Shaping a minibinder against a hydrogenase maturation protease

This site on the hydrogenase maturation protease from Thermoproteaceae poses a double chemical problem: its strands offer backbone groups that need hydrogen-bond partners, while their largely greasy side chains lie among charged ones. The structures and binding changes described here all come from computation, and none has been measured.

Target sequence: MGDMAVGLRVGELLNNVINDDRIKLIDVSMDALSAVDLINRENPDVVILIGAKRRSRPKGTIEILKPDLNPPSNPLEANDLLRPSLDGRVCITDVPNGIRVLGTTAREIWLVECEPPYDEPYIGLSEEGERCAQRMMHEVLDLIRKYIDT

Starting binder: MIKILVINLSAKAHKKFGFKSRKEFIEHLRKENPELSSLKNGVYKSIEYKGYKIELKDDNIIVEK

Predicted complex (target, then binder):
Amino acid sequence: MGDMAVGLRVGELLNNVINDDRIKLIDVSMDALSAVDLINRENPDVVILIGAKRRSRPKGTIEILKPDLNPPSNPLEANDLLRPSLDGRVCITDVPNGIRVLGTTAREIWLVECEPPYDEPYIGLSEEGERCAQRMMHEVLDLIRKYIDT
Amino acid sequence: MIKILVINLSAKAHKKFGFKSRKEFIEHLRKENPELSSLKNGVYKSIEYKGYKIELKDDNIIVEK
Repeated sequence: MGDMAVGLRVGELLNNVINDDRIKLIDVSMDALSAVDLINRENPDVVILIGAKRRSRPKGTIEILKPDLNPPSNPLEANDLLRPSLDGRVCITDVPNGIRVLGTTAREIWLVECEPPYDEPYIGLSEEGERCAQRMMHEVLDLIRKYIDT
Repeated sequence: MIKILVINLSAKAHKKFGFKSRKEFIEHLRKENPELSSLKNGVYKSIEYKGYKIELKDDNIIVEK
């Protein structure tokens, strides 16, 4: 578990500093297709997906990404995009893949990722994981300021 | 007005409250909140739990402060 739980910590940090009715922060425990349904139920202008993702980057790397949202070219590609959600595993990239198939009303989707520093079973965040969460919080706040700037 | 949704999709929201699985957390919530025992048609139900707003649909959990 360990630093794969960095997103929960980021949510805690953001809750302490955001007090704006235009921004909704949620932690979810659900499959990616259900998450797409939730997004479309909430009907936001902007979605920011946060979490850890293993991509063979240096440990603790923070990246802000705009995912590919182009619809699949054929039924085989559509099936491949949905397959991870049908297996019951949840990965931050499964949501954009689900959006490619199902569509969304959101105007923009962002990924804020951390390469988990420590990926073995562990009860809490490592010191490195906490530093990742702090940096991710700031990146999320910077993204929010692009849309909510007075 | 811009509406921004920030989602932590860790599949581990139950662990925020010390439960090892979503099923165990949902069973706990149902015992503590009798109104949840008659959930209908996959509709999300909202409850207050330890200062959080929690929505449930089947075994999907949404936690909002």

The 65-residue binder runs its first strand, positions 4 to 8, between two target strands, pairing with target K24 to V28 on one side and V46 to I50 on the other. Its fourth strand pairs with target D27 and S29. Each candidate is made from, and compared with, the best design so far, the incumbent.

The first candidate changes N to A at position 8 and L to I at position 9, and is expected to hurt binding. At the end of the first strand, alanine keeps the backbone pairing but loses asparagine's hydrogen bond to target D27 and its packing against G7, L8 and I50. Isoleucine gains a backbone bond to target I50, apparently too little compensation.

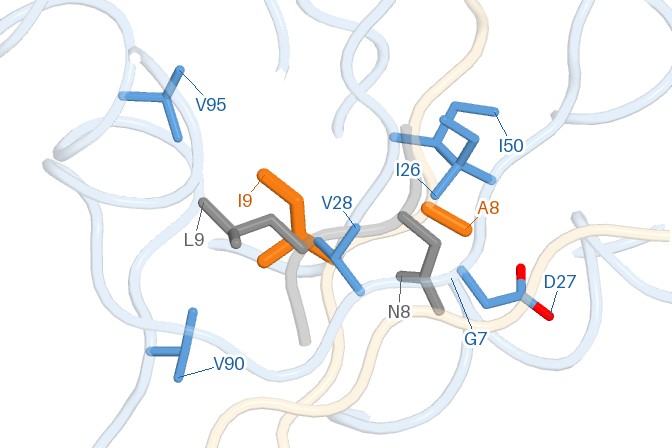
N to A at position 8 and L to I at position 9, old side chains gray and new orange, with target residues including G7, D27 and I50 in blue. Here and below, any dashes link polar atoms that lie close in one sampled model; some don't hold up in repeat predictions, and the text doesn't count them.

Changing I to M at position 2, L to I at position 5 and R to E at position 22 is also expected to hurt. Methionine adds contact with target D45 and I148, but the branched isoleucine trades target K24 and E42 for V47. In the second helix, glutamate hydrogen-bonds to target S29 without arginine's packing. The blame cannot be apportioned.

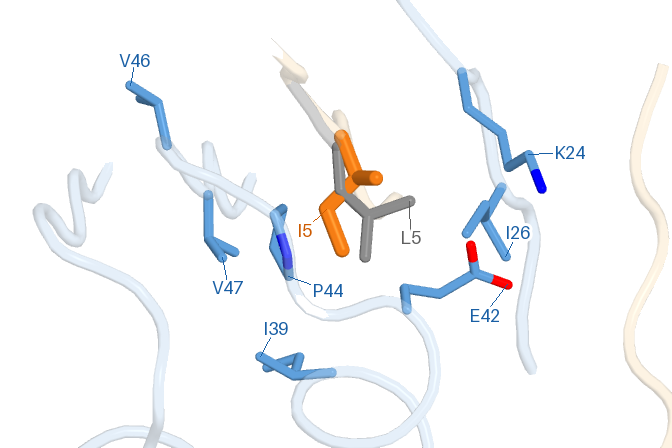
L to I at position 5, with target K24, I26, E42 and V47.

Next come K to L at position 3, I to Y at position 4 and L to F at position 5, which should hurt badly. No reliable pose emerges. The incumbent's K3 forms a salt bridge with target E42, and its I4 and L5 lie among aliphatic side chains, so lost charge and aromatic bulk are both plausible causes.

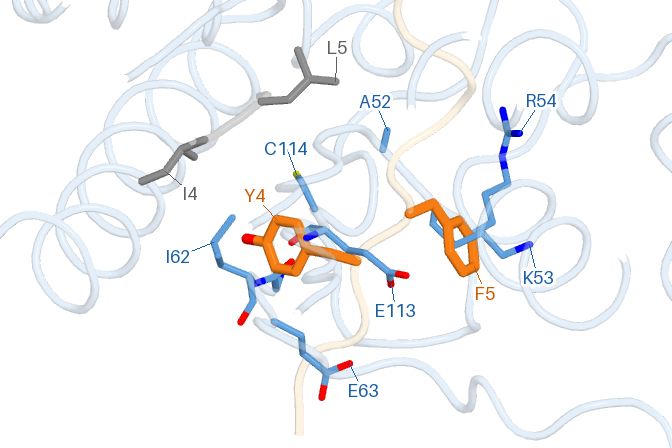
I to Y at position 4 and L to F at position 5, overlaid on the earlier pose, with target A52, I62 and E113.

K to H at position 3, N to V at position 8 and S to Q at position 10 are together expected to hurt greatly. This complex cannot be placed with confidence either. Binder S10 only grazes the target, so I suspect the loss of the polar links from binder K3 and N8 to target E42 and D27.

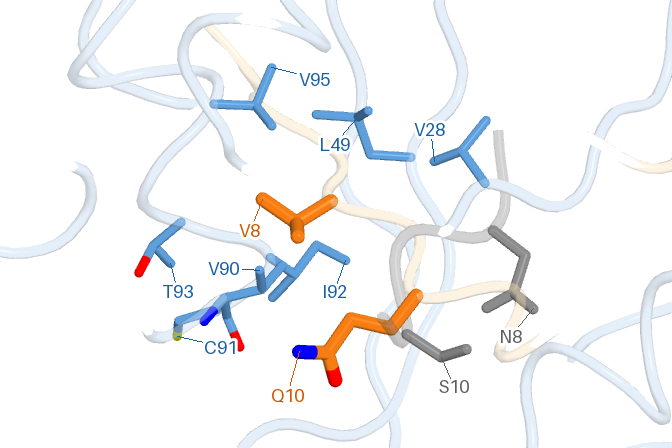
N to V at position 8 and S to Q at position 10, overlaid on the earlier pose, with target V28, V90 and I92.

With R to N at position 22, E to Q at position 55 and N to S at position 60, the expectation is that binding suffers. All three new side chains make hydrogen bonds, but the third strand's salt bridge to target R41 is gone, as is their packing against target S29 and M30. Hydrogen bonds alone may be a poor exchange.

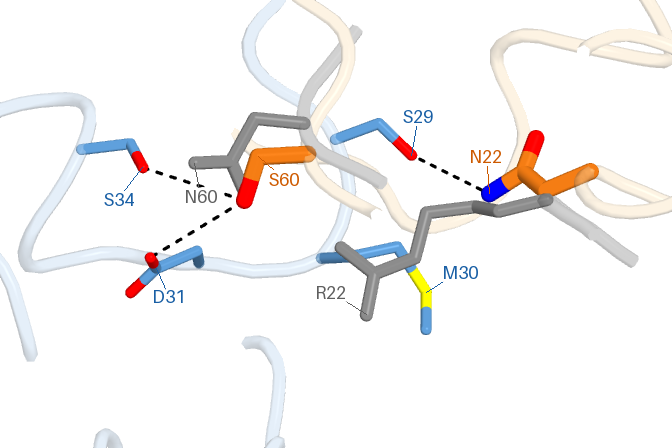
R to N at position 22 and N to S at position 60, with target S29, M30, D31 and S34.

Changing N to D at position 8 and K to L at position 12 is expected to help, and this candidate becomes the incumbent. Aspartate keeps asparagine's packing and hydrogen-bonds to the backbone of target L8 instead of to D27, whose like charge stays close. In the following loop, leucine rests on target A5, where lysine made only glancing contacts. Either gain might outweigh the repulsion.

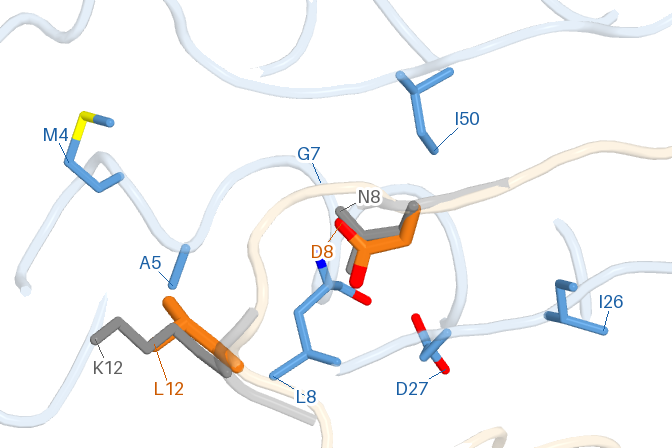
N to D at position 8 and K to L at position 12, with target A5, L8 and D27.

A candidate with I to K at position 7, D to P at position 8 and I to L at position 62 should hurt severely. There is no trustworthy pose to inspect. Lysine would bring charge among target I26, V28, I39 and L49, where isoleucine sits, and proline lacks the amide hydrogen used in strand pairing.

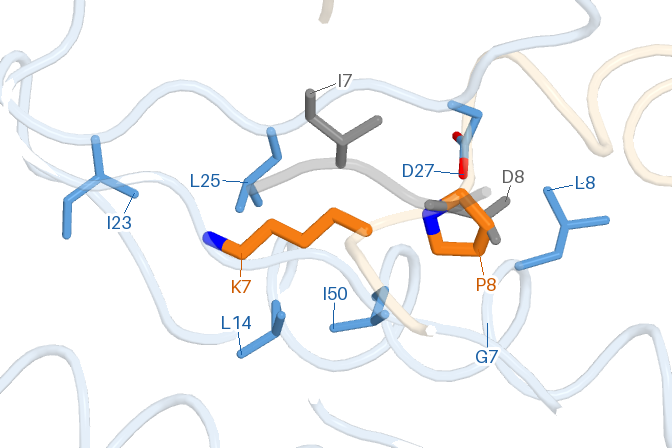
I to K at position 7 and D to P at position 8, overlaid on the earlier pose, with target L25, D27 and I50.

The single mutation I to P at position 2 is expected to help and is carried forward. Isoleucine lay against target D45 and Y147; proline lies against K24 and E42 instead, and binder K3 gains a backbone bond to target R22. Proline's restricted backbone may set the terminus in a shape that extends the pairing.

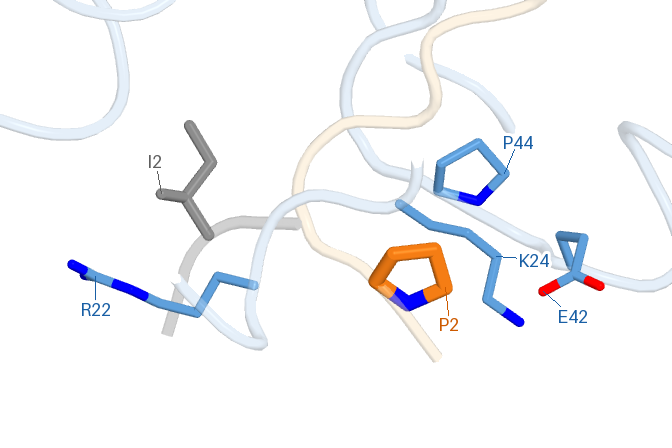
I to P at position 2, the old binder overlaid on the new pose, with target R22, K24, E42 and P44.

Combining I to K at position 7, A to S at position 11 and K to E at position 15 is expected to hurt a great deal. Lysine preserves the strand pairing but loses target I39 and sits in greasy surroundings. Serine gives up alanine's backbone bonds to target V28 and S29 and turns to M4 and L8. These costs seem to overwhelm glutamate's new salt bridge with target R89.

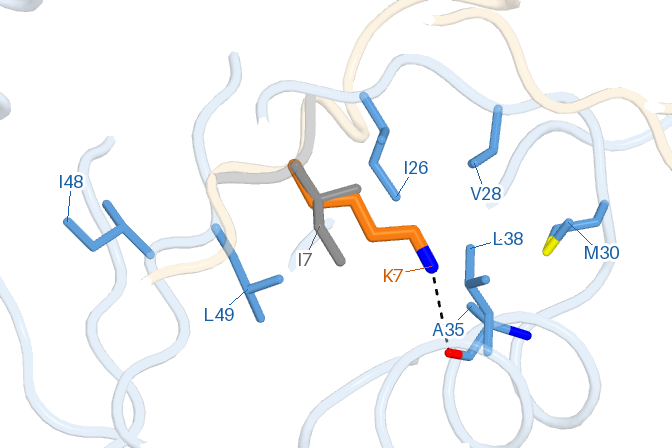
I to K at position 7, with target I26, V28 and L49.

D to Q at position 8 with L to W at position 12 should likewise hurt badly. Glutamine hydrogen-bonds to target D27 instead of the L8 backbone, tryptophan exchanges target A5 for M4, and binder P2 leaves target K24 and E42. The contacts do not clearly account for so large a loss.

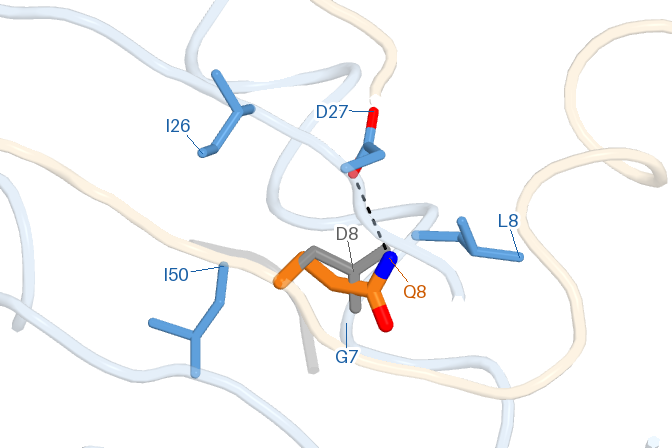
D to Q at position 8, with target G7, L8 and D27.

For L to F at position 5 and V to I at position 6, the prediction is that they hurt substantially. Both keep their backbone bonds. Phenylalanine adds target L38, and isoleucine swaps target V140 for I23 and I144. Binder P2 shifts again, so the extra volume may strain a strand that already fits closely.

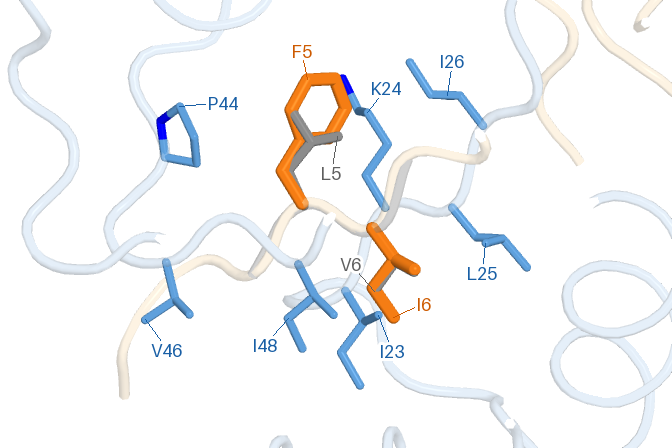
L to F at position 5 and V to I at position 6, with target I23, L25, I26 and I48.

Changing I to L at position 7, A to G at position 11 and K to L at position 15 is expected to help, giving a new incumbent. Binder L7 keeps isoleucine's partners, glycine retains the backbone bonds while losing target V90, and position 15 exchanges packing on target M1 for a brush with L8. The contacts offer little explanation; a better side-chain fit or a more relaxed loop is possible.

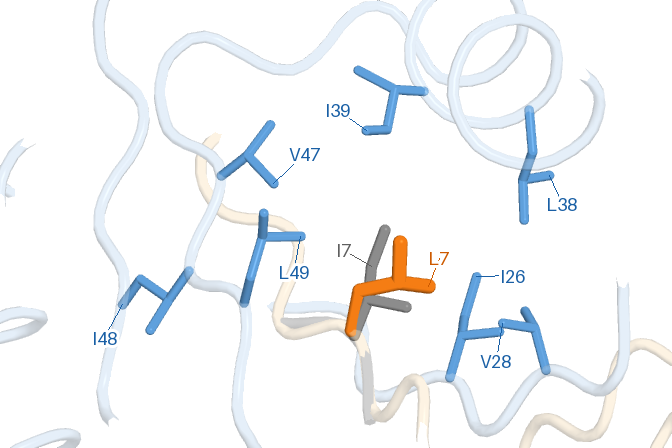
I to L at position 7, with target I26, V28, I39 and L49.

Together, K to N at position 3, D to I at position 8 and E to F at position 55 are expected to hurt sharply. Binder K3 by now makes a salt bridge with target D45 and lies against Y147 and I148, all of which asparagine forfeits. Isoleucine cannot reproduce aspartate's bond to target L8, and phenylalanine abandons target R41. Several polar anchors thus vanish at once.

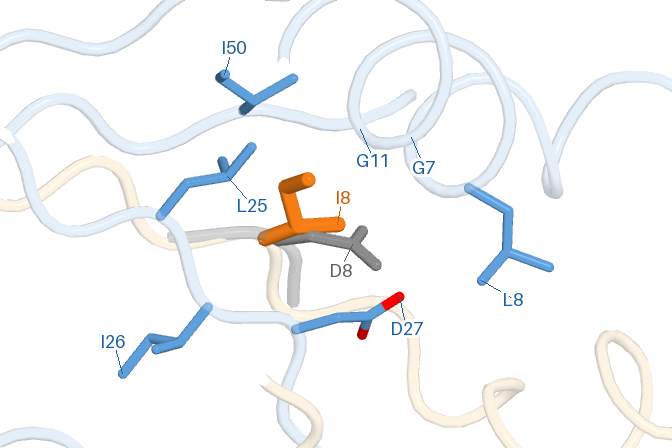
D to I at position 8, with target G7, L8, L25 and D27.

A to V at position 13, L to S at position 39 and D to K at position 58 should help, and all three are kept. In the first helix, valine settles against target D27 and V28, where alanine hardly reached the surface. That is the visible gain, but positions 39 and 58, though without lasting target contact, could contribute through fold or charge. Binder D8 loses its bond to target L8, which suggests that bond is dispensable.

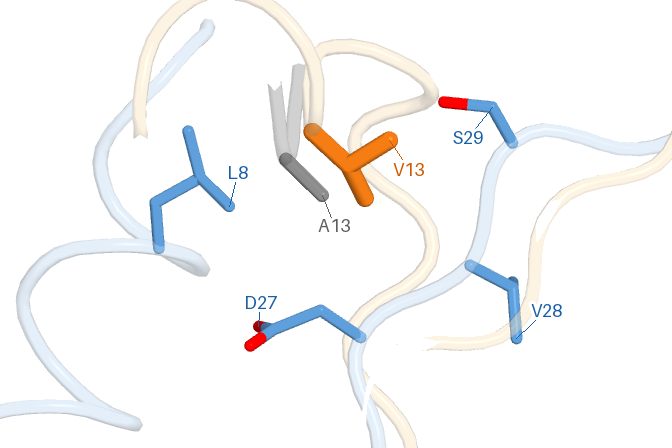
A to V at position 13, with target L8, D27, V28 and S29.

The pairing of L to F at position 12 with N to Q at position 60 is expected to hurt. Phenylalanine adds target M1 and M4 to A5, and glutamine adds a hydrogen bond to target D31. However, binder L9 and G11 lose backbone bonds to target I50 and S29, so the added contacts may come at the price of loop geometry.

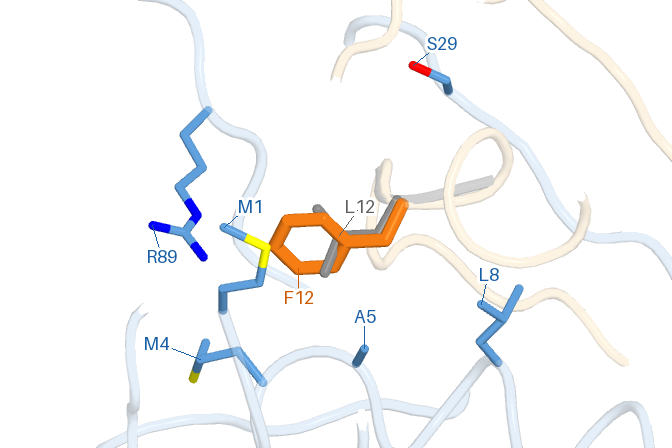
L to F at position 12, with target M1, M4 and A5.

Introducing L to I at position 5, D to F at position 8 and E to Q at position 55 should hurt greatly. The ring reaches target V10, G11 and L25, but neighbouring binder L7 loses target I26 and V28, as though levered away. Position 5 also loses target K24 and I39, and the salt bridge to target R41 disappears.

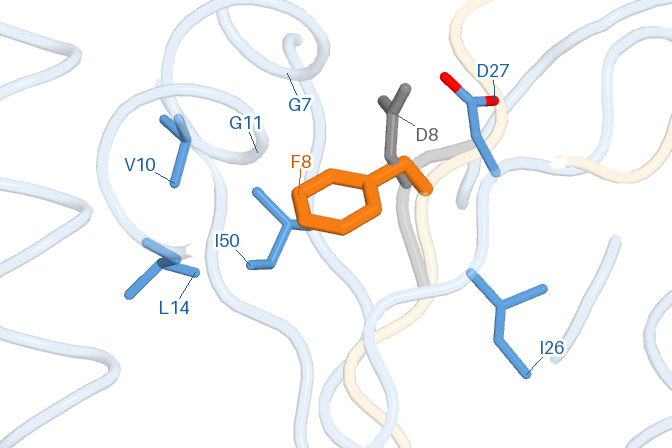
D to F at position 8, with target G7, V10, G11 and D27.

L to F at position 7, L to F at position 9 and L to N at position 12 are expected to hurt severely. Binder F7 touches more of the target, adding A35, L38 and V47, while binder F9 trades target L49 for V28. Asparagine loses the packing on target A5, and binder G11 its backbone bond to target V28. Crowding and a loosened loop are both credible.

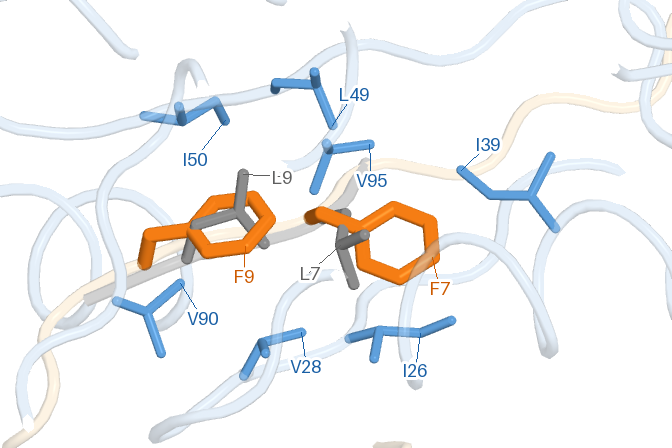
L to F at positions 7 and 9, with target V28, I39, L49 and V95.

The best design overall is therefore the incumbent that gained V13, S39 and K58, which also carries P2, L7, D8, G11, L12 and L15. It is predicted to bind far better than the start, with a confidently modelled interface.

Final binder: MPKILVLDLSGLVHLKFGFKSRKEFIEHLRKENPELSSSKNGVYKSIEYKGYKIELKKDNIIVEK

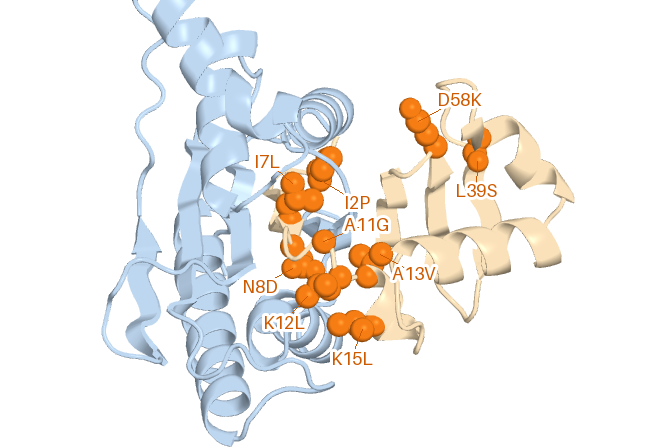
The final complex, target pale blue and binder pale orange, with side chains that differ from the start as orange spheres.

The predictions favor a binder whose positions 3 to 9 pair with the target backbone and present moderately sized aliphatic side chains: I4, L5, V6, L7 and L9. Proline suits position 2, the only mutation tested alone; the other preferences are inferred from combinations. Position 8 appears to want a short polar side chain, with aspartate acceptable even beside target D27. Beyond it, the favored pattern is a tiny residue at 11, leucine at 12 and valine at 13.

Around this core, the favored design keeps salt bridges from binder K3, K16, E55 and E64 to target D45, D27, R41 and K24 respectively, along with binder N60 and the fourth strand's pairing. The predictions argue against lysine at 7, proline within the first strand, aromatic rings in that strand or the following loop, and giving up the charges at 3 and 55. On this target, extra side-chain contact seems a poor trade for backbone pairing and a close fit.